The target is TAN1, a tRNA(Ser,Leu) C12 N-acetylase from Xanthobacter, or possibly one domain of it: MSSREPAAHRDGSSPVRPHHSSYRLAVAAEPATNLLLRLLEPFVIHDVLPGRIDCRTDADTLTVTIEFAAEEAVAVRLGQRLGVMVGVRRVDLATAEETAQMRAA

Our starting binder is a nanobody of 123 residues: QVQLQESGGGLVQAGGSLRLSCAASGQTSSLKSVGWFRQAPGKEREFVALIILRSDSTYYADSVQGRFTISRDNAETTVYLQMNSLKPEDTAVYYCAAAKRPRAFTEDDYPYWGQGTQVTVSS

Here is the predicted structure of the unmutated complex.
């Protein structure tokens, strides 16, 4: 830790770790050449590295699925930021578990 | 088929409070989330808040964070939006919307909509 606090040490306790879950962001957007770059900018800002990006273009829609791990607050912020971008039509965020449940239904 | 009905809109002075209600009926067992959107005159409809029906987790637009609270009645499929510290810029038609997905942040994500209820905040 580049700036660890000395007072955080204690008994057999480990350093505090954030609660990360696996998320899937699904985006439908206008097919513009700069859109994928714009979708990734918030990930850089929040220091979140996507584990998988799927991008598919048809006649009038760019569909992007981004899988990543993050704390819930960060994942929600990412979804909100993408949802207000010009050219983005739909954004939904689900955990890996929620995605599996929707597919099984 | 799901039907949504908003109520509780009205005229209120700046700094006041209102509580909106959204009653859901029909085939509600498939719903995963309920959200509130609003549309001011001449503006696009914008996301306000959402609640995940399974977990009661809530999420808010930055413009209302700390002032608005979304909640629901577990015994009935009624969702509430408590609006405190209202400002004239909160004046809009407020819409309840419901989705079969947990976290949906654009209006196009929502297949079911109410008719809207007017909220007017005077200075």
């Amino acid at each position: 830790m580049s700036s660890r606090e000395p007072a955080a040490h204690r008994d057999g306790s480990s350093p505090v770790r954030p609660h990360h879950s696996s998320y899937r962001l699904a985006v439908a957007a206008e097919p513009a050449t700069n859109l994928l770059l714009r979708l990734l900018e918030p990930f850089v800002i929040h220091d979140v590295l996507p584990g998988r990006i799927d991008c598919r273009t048809d006649a009038d829609t760019l569909t992007v699925t981004i899988e990543f791990a993050a704390e819930e607050a960060v994942a929600v912020r990412l979804g909100q930021r993408l949802g207000v971008m010009v050219g983005v039509r739909r954004v939904d965020l689900a955990t890996a578990e929620e995605t599996a449940q929707m597919r099984a239904a | 088929q799901v039907q949504l009905q908003e109520s509780g809109g009205g005229l209120v002075q700046a700094g006041g409070s209102l509580r909106l209600s959204c009653a859901a009926s029909g085939q509600t067992s498939s719903l995963k989330s309920v959200g509130w959107f609003r549309q001011a005159p001449g503006k696009e409809r914008e996301f306000v808040a959402l609640i995940i029906l399974r977990s009661d987790s809530t999420y808010y637009a930055d413009s209302v964070q700390g002032r608005f609270t979304i909640s629901r009645d577990n015994a009935e499929t009624t969702v509430y939006l408590q609006m405190n510290s209202l400002k004239p810029e909160d004046t809009a038609v407020y819409y309840c919307a419901a989705a079969k997905r947990p976290r949906a942040f654009t209006e196009d994500d929502y297949p079911y909509w109410g008719q809207g209820t007017q909220v007017t905040v005077s200075s």

The site combines a helical face of the target, including Glu72, Val76, Gly79 and Gln80, a strand from Arg89 to Thr95, and a second helix bearing Glu98 and Met102. The binder lays CDR3 along the strand and sets CDR2 against the first helix. Numbering is sequential along each chain, with no antibody scheme. Every structure and outcome here is computed rather than measured.

Our first mutant combines Tyr59Ile and Thr106Glu. The tyrosine hydrogen-bonds to the target's Glu72 and leans on Val76; the threonine nestles against target Gly83 and residues 89 to 91. In this binder, the pair reduces predicted binding. No reliable pose emerges, so we cannot tell which replacement is responsible.

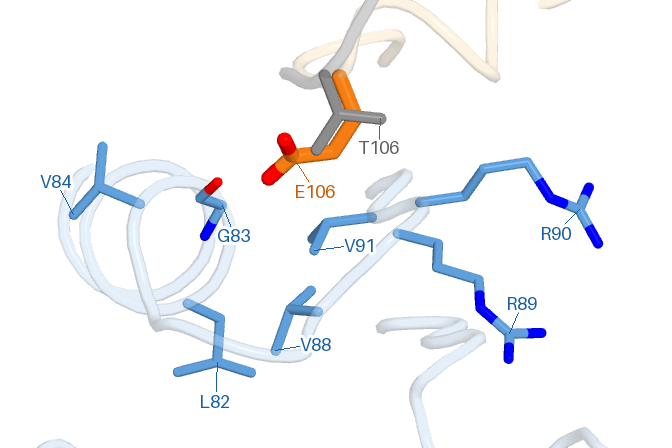
Thr106Glu, laid onto the earlier pose near target Gly83, Arg89 and Val91, with the old side chain gray, the new one orange and target residues blue. Here and below, any dashes link polar atoms that lie close in one sampled model; some don't hold up in repeat predictions, and the text doesn't count them.

Next come Pro102Val and Asp109Gln. The proline rests on the target's Ala94, Glu98 and Met102, while the aspartate touches Arg90, hydrogen-bonds to the Val91 backbone and lies near Asp92. Carrying both, the binder is predicted to interact more weakly than the starting design. The placement is again uncertain, leaving no contacts to interpret.

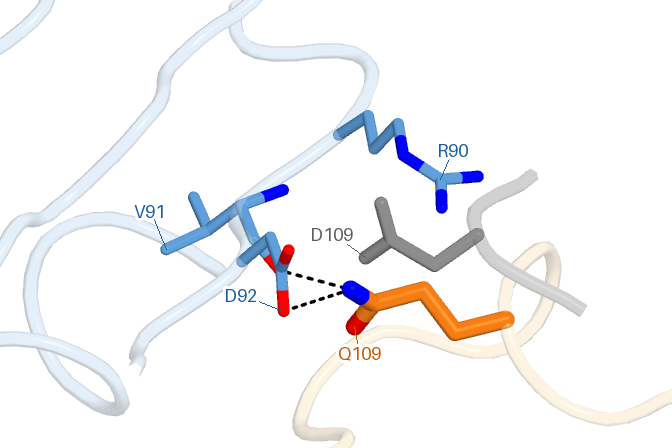
Asp109Gln beside target Arg90, Val91 and Asp92.

Now take Asp109Ser alone, at that same spot near the target's Asp92. Here is the call: predicted binding is sharply up, and this becomes the best design so far. Serine hydrogen-bonds to Asp92, so a small hydroxyl has probably turned repulsion between two acids into attraction. The binder's Phe105 also reaches target Leu93, and its Thr106 gains a bond to the target's Val91 backbone.

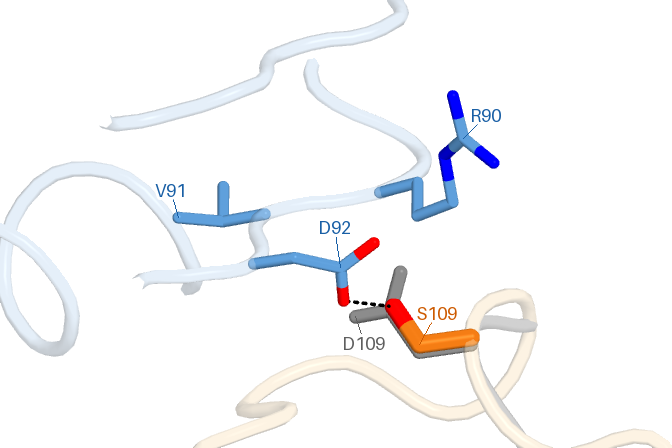
Asp109Ser with target Arg90, Val91 and Asp92.

On that background we try Arg101Ser. The arginine forms a salt bridge with the target's Asp92 and sits close to its Arg90. The calculation suggests better binding, and we keep the replacement. Serine hydrogen-bonds to Asp92 too, and relief from the neighboring positive charge may outweigh the lost salt bridge.

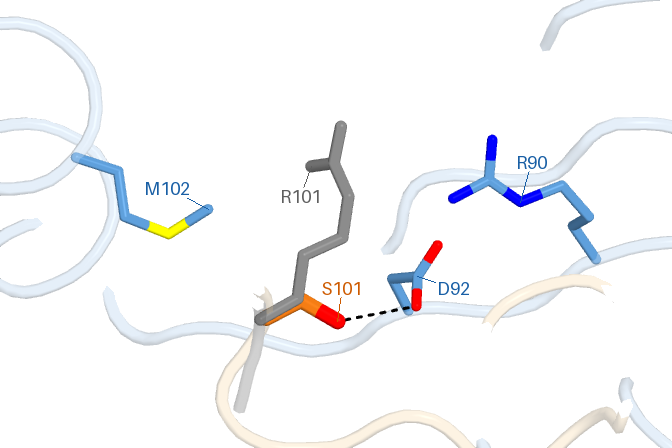
Arg101Ser with target Arg90, Asp92 and Met102.

Arg103Tyr changes a residue that lies against the target's Leu93, hydrogen-bonds to its backbone and pairs with Glu98. Carrying it, the modelled complex appears far less stable than the best design so far. Tyrosine keeps the bond between the backbones but turns toward target Glu72 and Val76. Although the binder's Arg54 picks up Glu98, this apparently cannot replace arginine's combined hold on strand and helix.

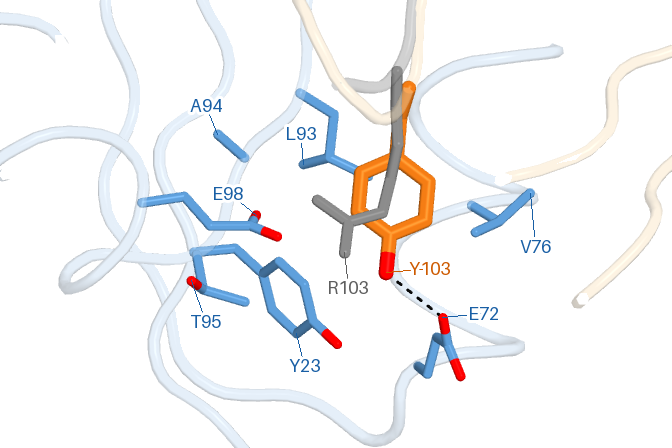
Arg103Tyr among target Glu72, Val76, Leu93 and Glu98.

With Phe105Leu we come to a ring that sits on the target's Val76, Gly79, Gln80 and Leu93, while its backbone bonds to Val91. Our model suggests that this replacement hinders recognition. Leucine keeps the backbone bond but touches only Gly79 and Val91, and the binder's framework loses links to target Gln80 and Arg77. It is probably too small to span this surface.

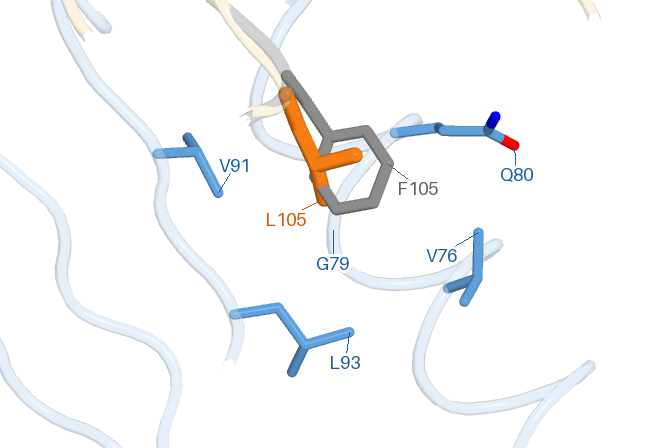
Phe105Leu with target Val76, Gly79, Gln80, Val91 and Leu93.

Phe105His puts a different ring in that same place between the target's helix and strand. In this binder, it greatly reduces predicted binding. The model finds no dependable pose; plausibly, a smaller, polar ring is a poor partner for the target's Val76 and Leu93.

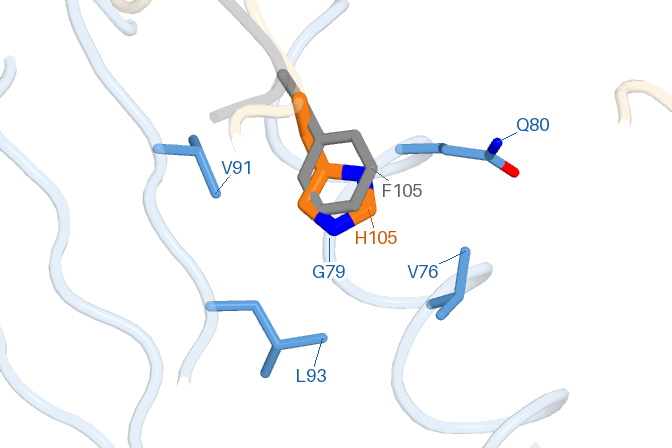
Phe105His near target Val76, Gly79, Gln80 and Leu93.

Asp108Asn alters a side chain resting against the target's Arg90. Carrying it, the binder forms a predicted interaction that roughly matches the best design so far, which stays as it is. Asparagine retains that contact and adds a hydrogen bond to the target's Arg89 backbone, perhaps offsetting the loss of a negative charge near arginine.

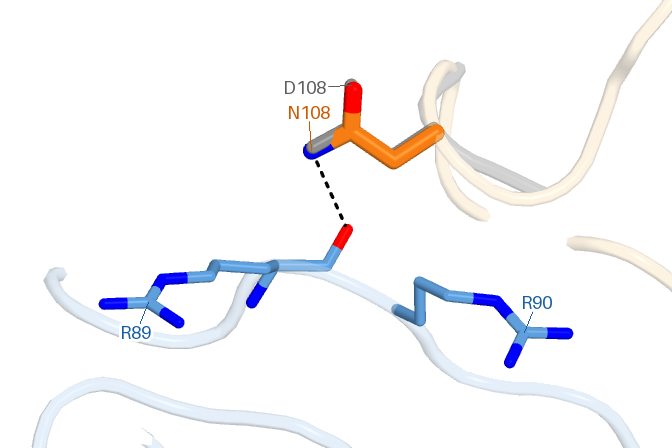
Asp108Asn beside target Arg89 and Arg90.

Over in CDR1, Lys32Phe replaces a residue with no consistent target contact. The call here is that predicted binding is essentially flat, and we leave the replacement behind. The ring does reach the target's Glu98 and Met102, but a new contact need not bring a gain.

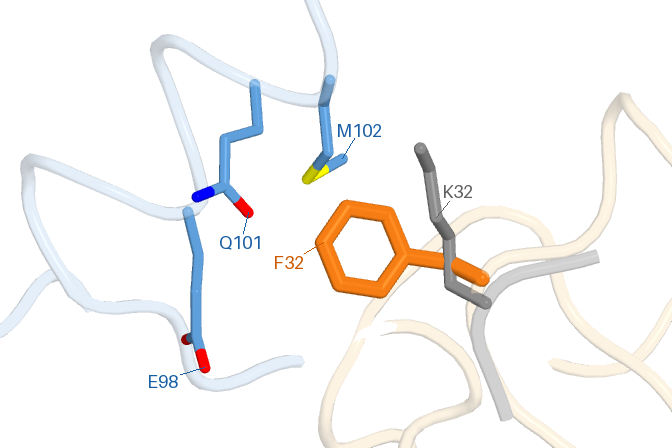
Lys32Phe with target Glu98, Gln101 and Met102.

The next mutant joins Pro102Phe with Asp108Asn. At this point the proline touches the target's Ala94 and Glu98, and the aspartate its Arg90. The calculation suggests better binding, and both are carried forward. Phenylalanine covers target Glu98 and Met102, while asparagine again bonds to the Arg89 backbone. Since Asp108Asn alone made little difference, the ring's nonpolar contact with methionine is the likelier source of the gain.

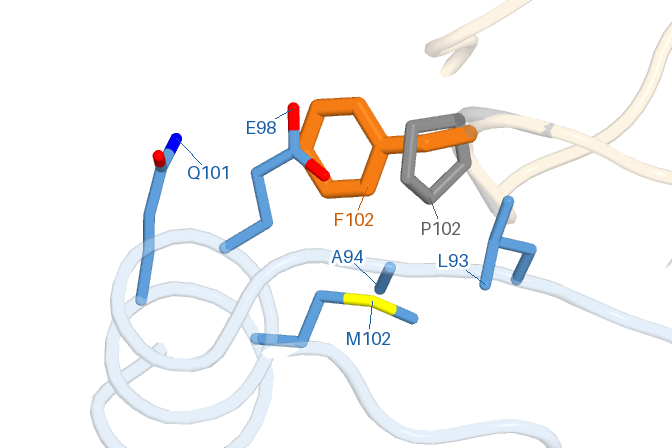
Pro102Phe with target Ala94, Glu98 and Met102.

Now consider Ser101Gly with Phe105Asn. The serine hydrogen-bonds to the target's Asp92, and the phenylalanine spans its Val76 and Leu93. With these two, the computed complex appears much less stable. There is no trustworthy pose. Losing the ring fits the other results at position 105, though glycine may contribute.

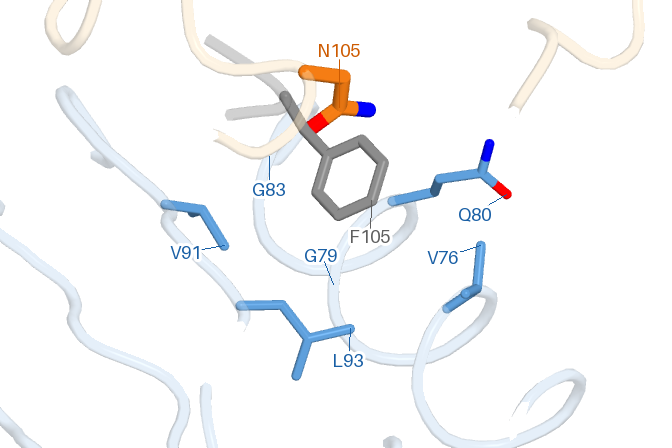
Phe105Asn, laid onto the earlier pose near target Val76, Gly79, Gln80 and Leu93.

Ala104Gly and Glu107Arg also come together. The alanine only grazes the target's Val91 and Asp92, and the glutamate has no lasting contact. Our model suggests that the pair greatly enhances recognition, giving a new best design so far. Neither new residue engages the target more than the old one did. The binder's Ser109 gains a bond to the target's Val91 backbone, while its Ser101, Thr106 and Asn108 each lose a contact. These shifts do not explain the gain; loop shape or charge might, and we cannot credit either replacement alone.

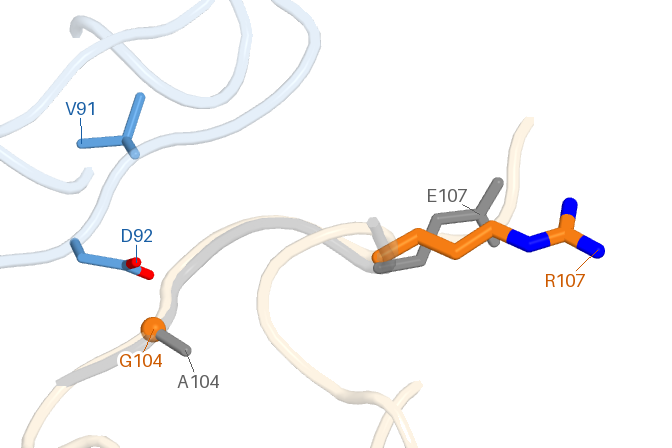
Ala104Gly and Glu107Arg with target Val91 and Asp92.

From there we try Tyr59Phe and Phe102Ala. The tyrosine hydrogen-bonds to the target's Glu72, and the phenylalanine covers its Glu98 and Met102. In this binder, the combination sharply reduces predicted binding. The binder's Phe59 still touches target Glu72 and Val76 but has no hydroxyl to offer, and its Ala102 loses steady contact altogether. Either loss could matter.

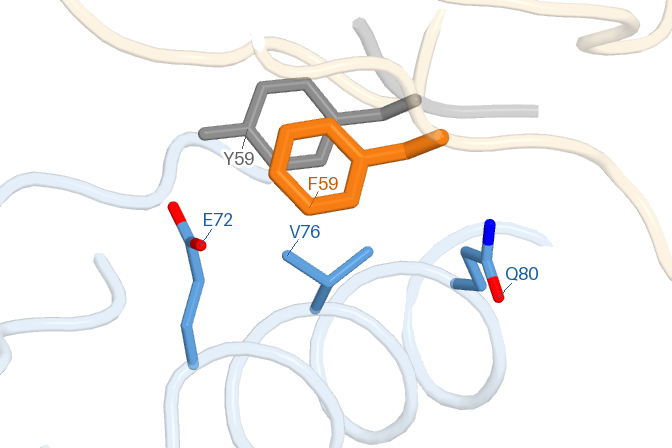
Tyr59Phe with target Glu72, Val76 and Gln80.

Arg54Thr and Arg103Val replace two arginines, the first just brushing the target's Gln101, the second holding its Leu93 and Glu98. Carrying them, the binder is expected to interact far more weakly than the best design so far. Threonine makes no steady contact, valine keeps only the backbone bond to Leu93, and the binder's Phe102 comes off the target's helix. Losing Arg103 is the likelier cause, given the tyrosine result, but it is not isolated here.

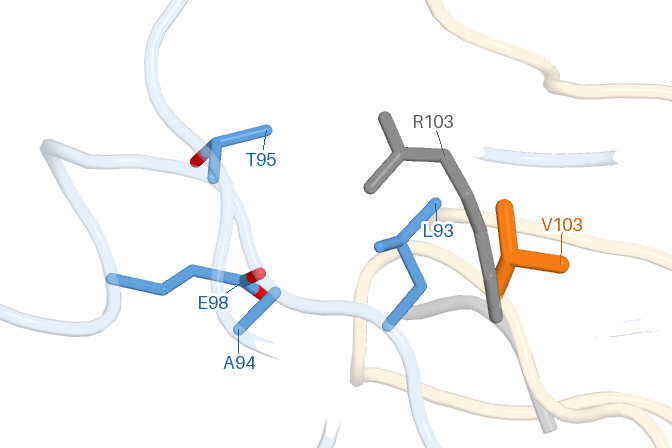
Arg103Val with target Leu93, Ala94 and Glu98.

Phe105Tyr with Ser109Glu changes the ring over the target's Val76 and Leu93, and the serine bonded to its Val91 and Asp92. Here the call is that predicted binding is steeply down. Without a credible pose we can only infer that the added hydroxyl may fit badly, or that an acid near Asp92 brings back the repulsion.

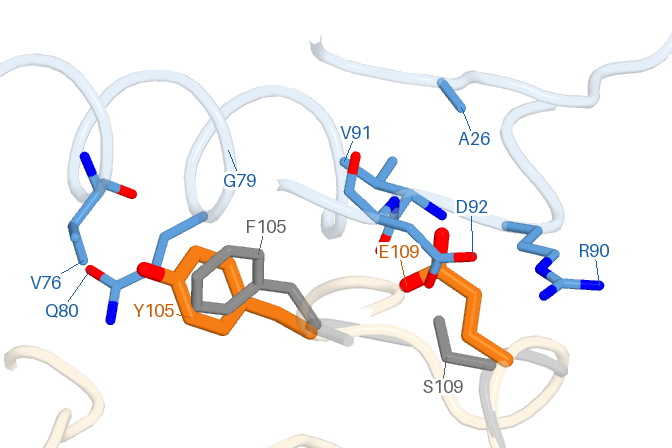
Phe105Tyr and Ser109Glu, laid onto the earlier pose near target Val76, Gln80, Val91 and Asp92.

Lys100Leu and Phe102Lys act near the target's Met102, which the lysine scarcely touches and the phenylalanine covers along with Glu98. The calculation suggests poorer binding. Leucine finds no steady contact, and the new lysine forms a salt bridge with Glu98 but leaves Met102. Charge pairing seems not to make up for the ring, although both replacements may play a part.

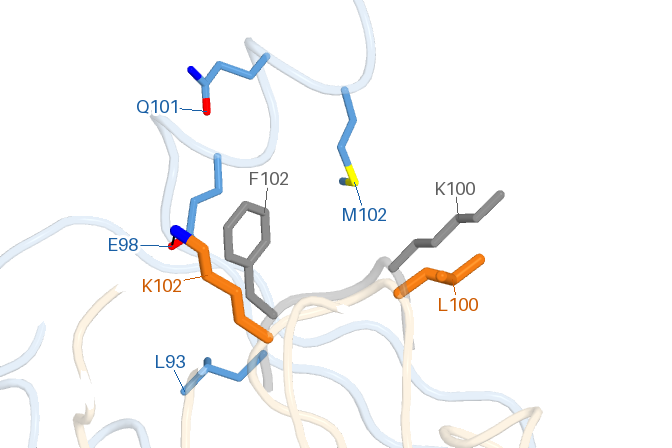
Phe102Lys and Lys100Leu with target Leu93, Glu98, Gln101 and Met102.

The best design overall therefore carries Arg101Ser, Pro102Phe, Ala104Gly, Glu107Arg, Asp108Asn and Asp109Ser, all in CDR3. It has a confidently modelled interface and is predicted to bind far better than the start: QVQLQESGGGLVQAGGSLRLSCAASGQTSSLKSVGWFRQAPGKEREFVALIILRSDSTYYADSVQGRFTISRDNAETTVYLQMNSLKPEDTAVYYCAAAKSFRGFTRNSYPYWGQGTQVTVSS

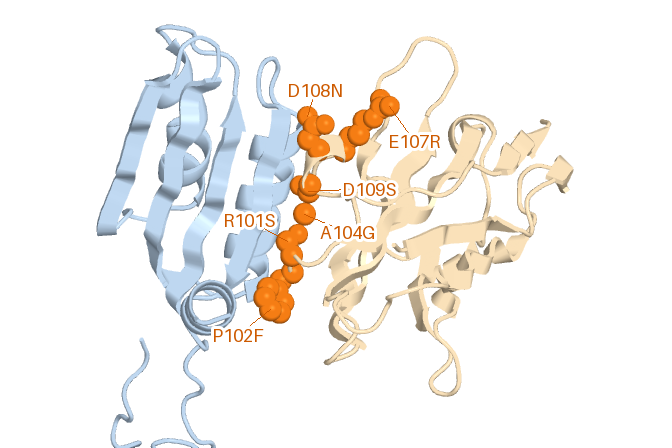
The final complex, with the target pale blue, the binder pale orange and the side chains changed from the start as orange spheres.

So what does this target want? The predictions favor a CDR3 that hydrogen-bonds along the target's strand from Arg89 to Leu93 and reaches the helices on either side. They favor phenylalanine at binder position 105, across target Val76 and Leu93; arginine at 103, linking target Leu93 and Glu98; and probably an aromatic ring at 102, over target Met102. Near the target's Arg90 and Asp92 they favor small, neutral serines at binder positions 101 and 109, while 108 accepts aspartate or asparagine. The binder's Gly104 and Arg107 are supported only as a pair. Its Tyr59 and Thr106 hold their places against target Glu72 and the strand, though neither was changed alone.

The predictions argue against a smaller or more polar side chain at binder position 105, against giving up its Arg103, and against placing like charges beside the target's Arg90 or Asp92.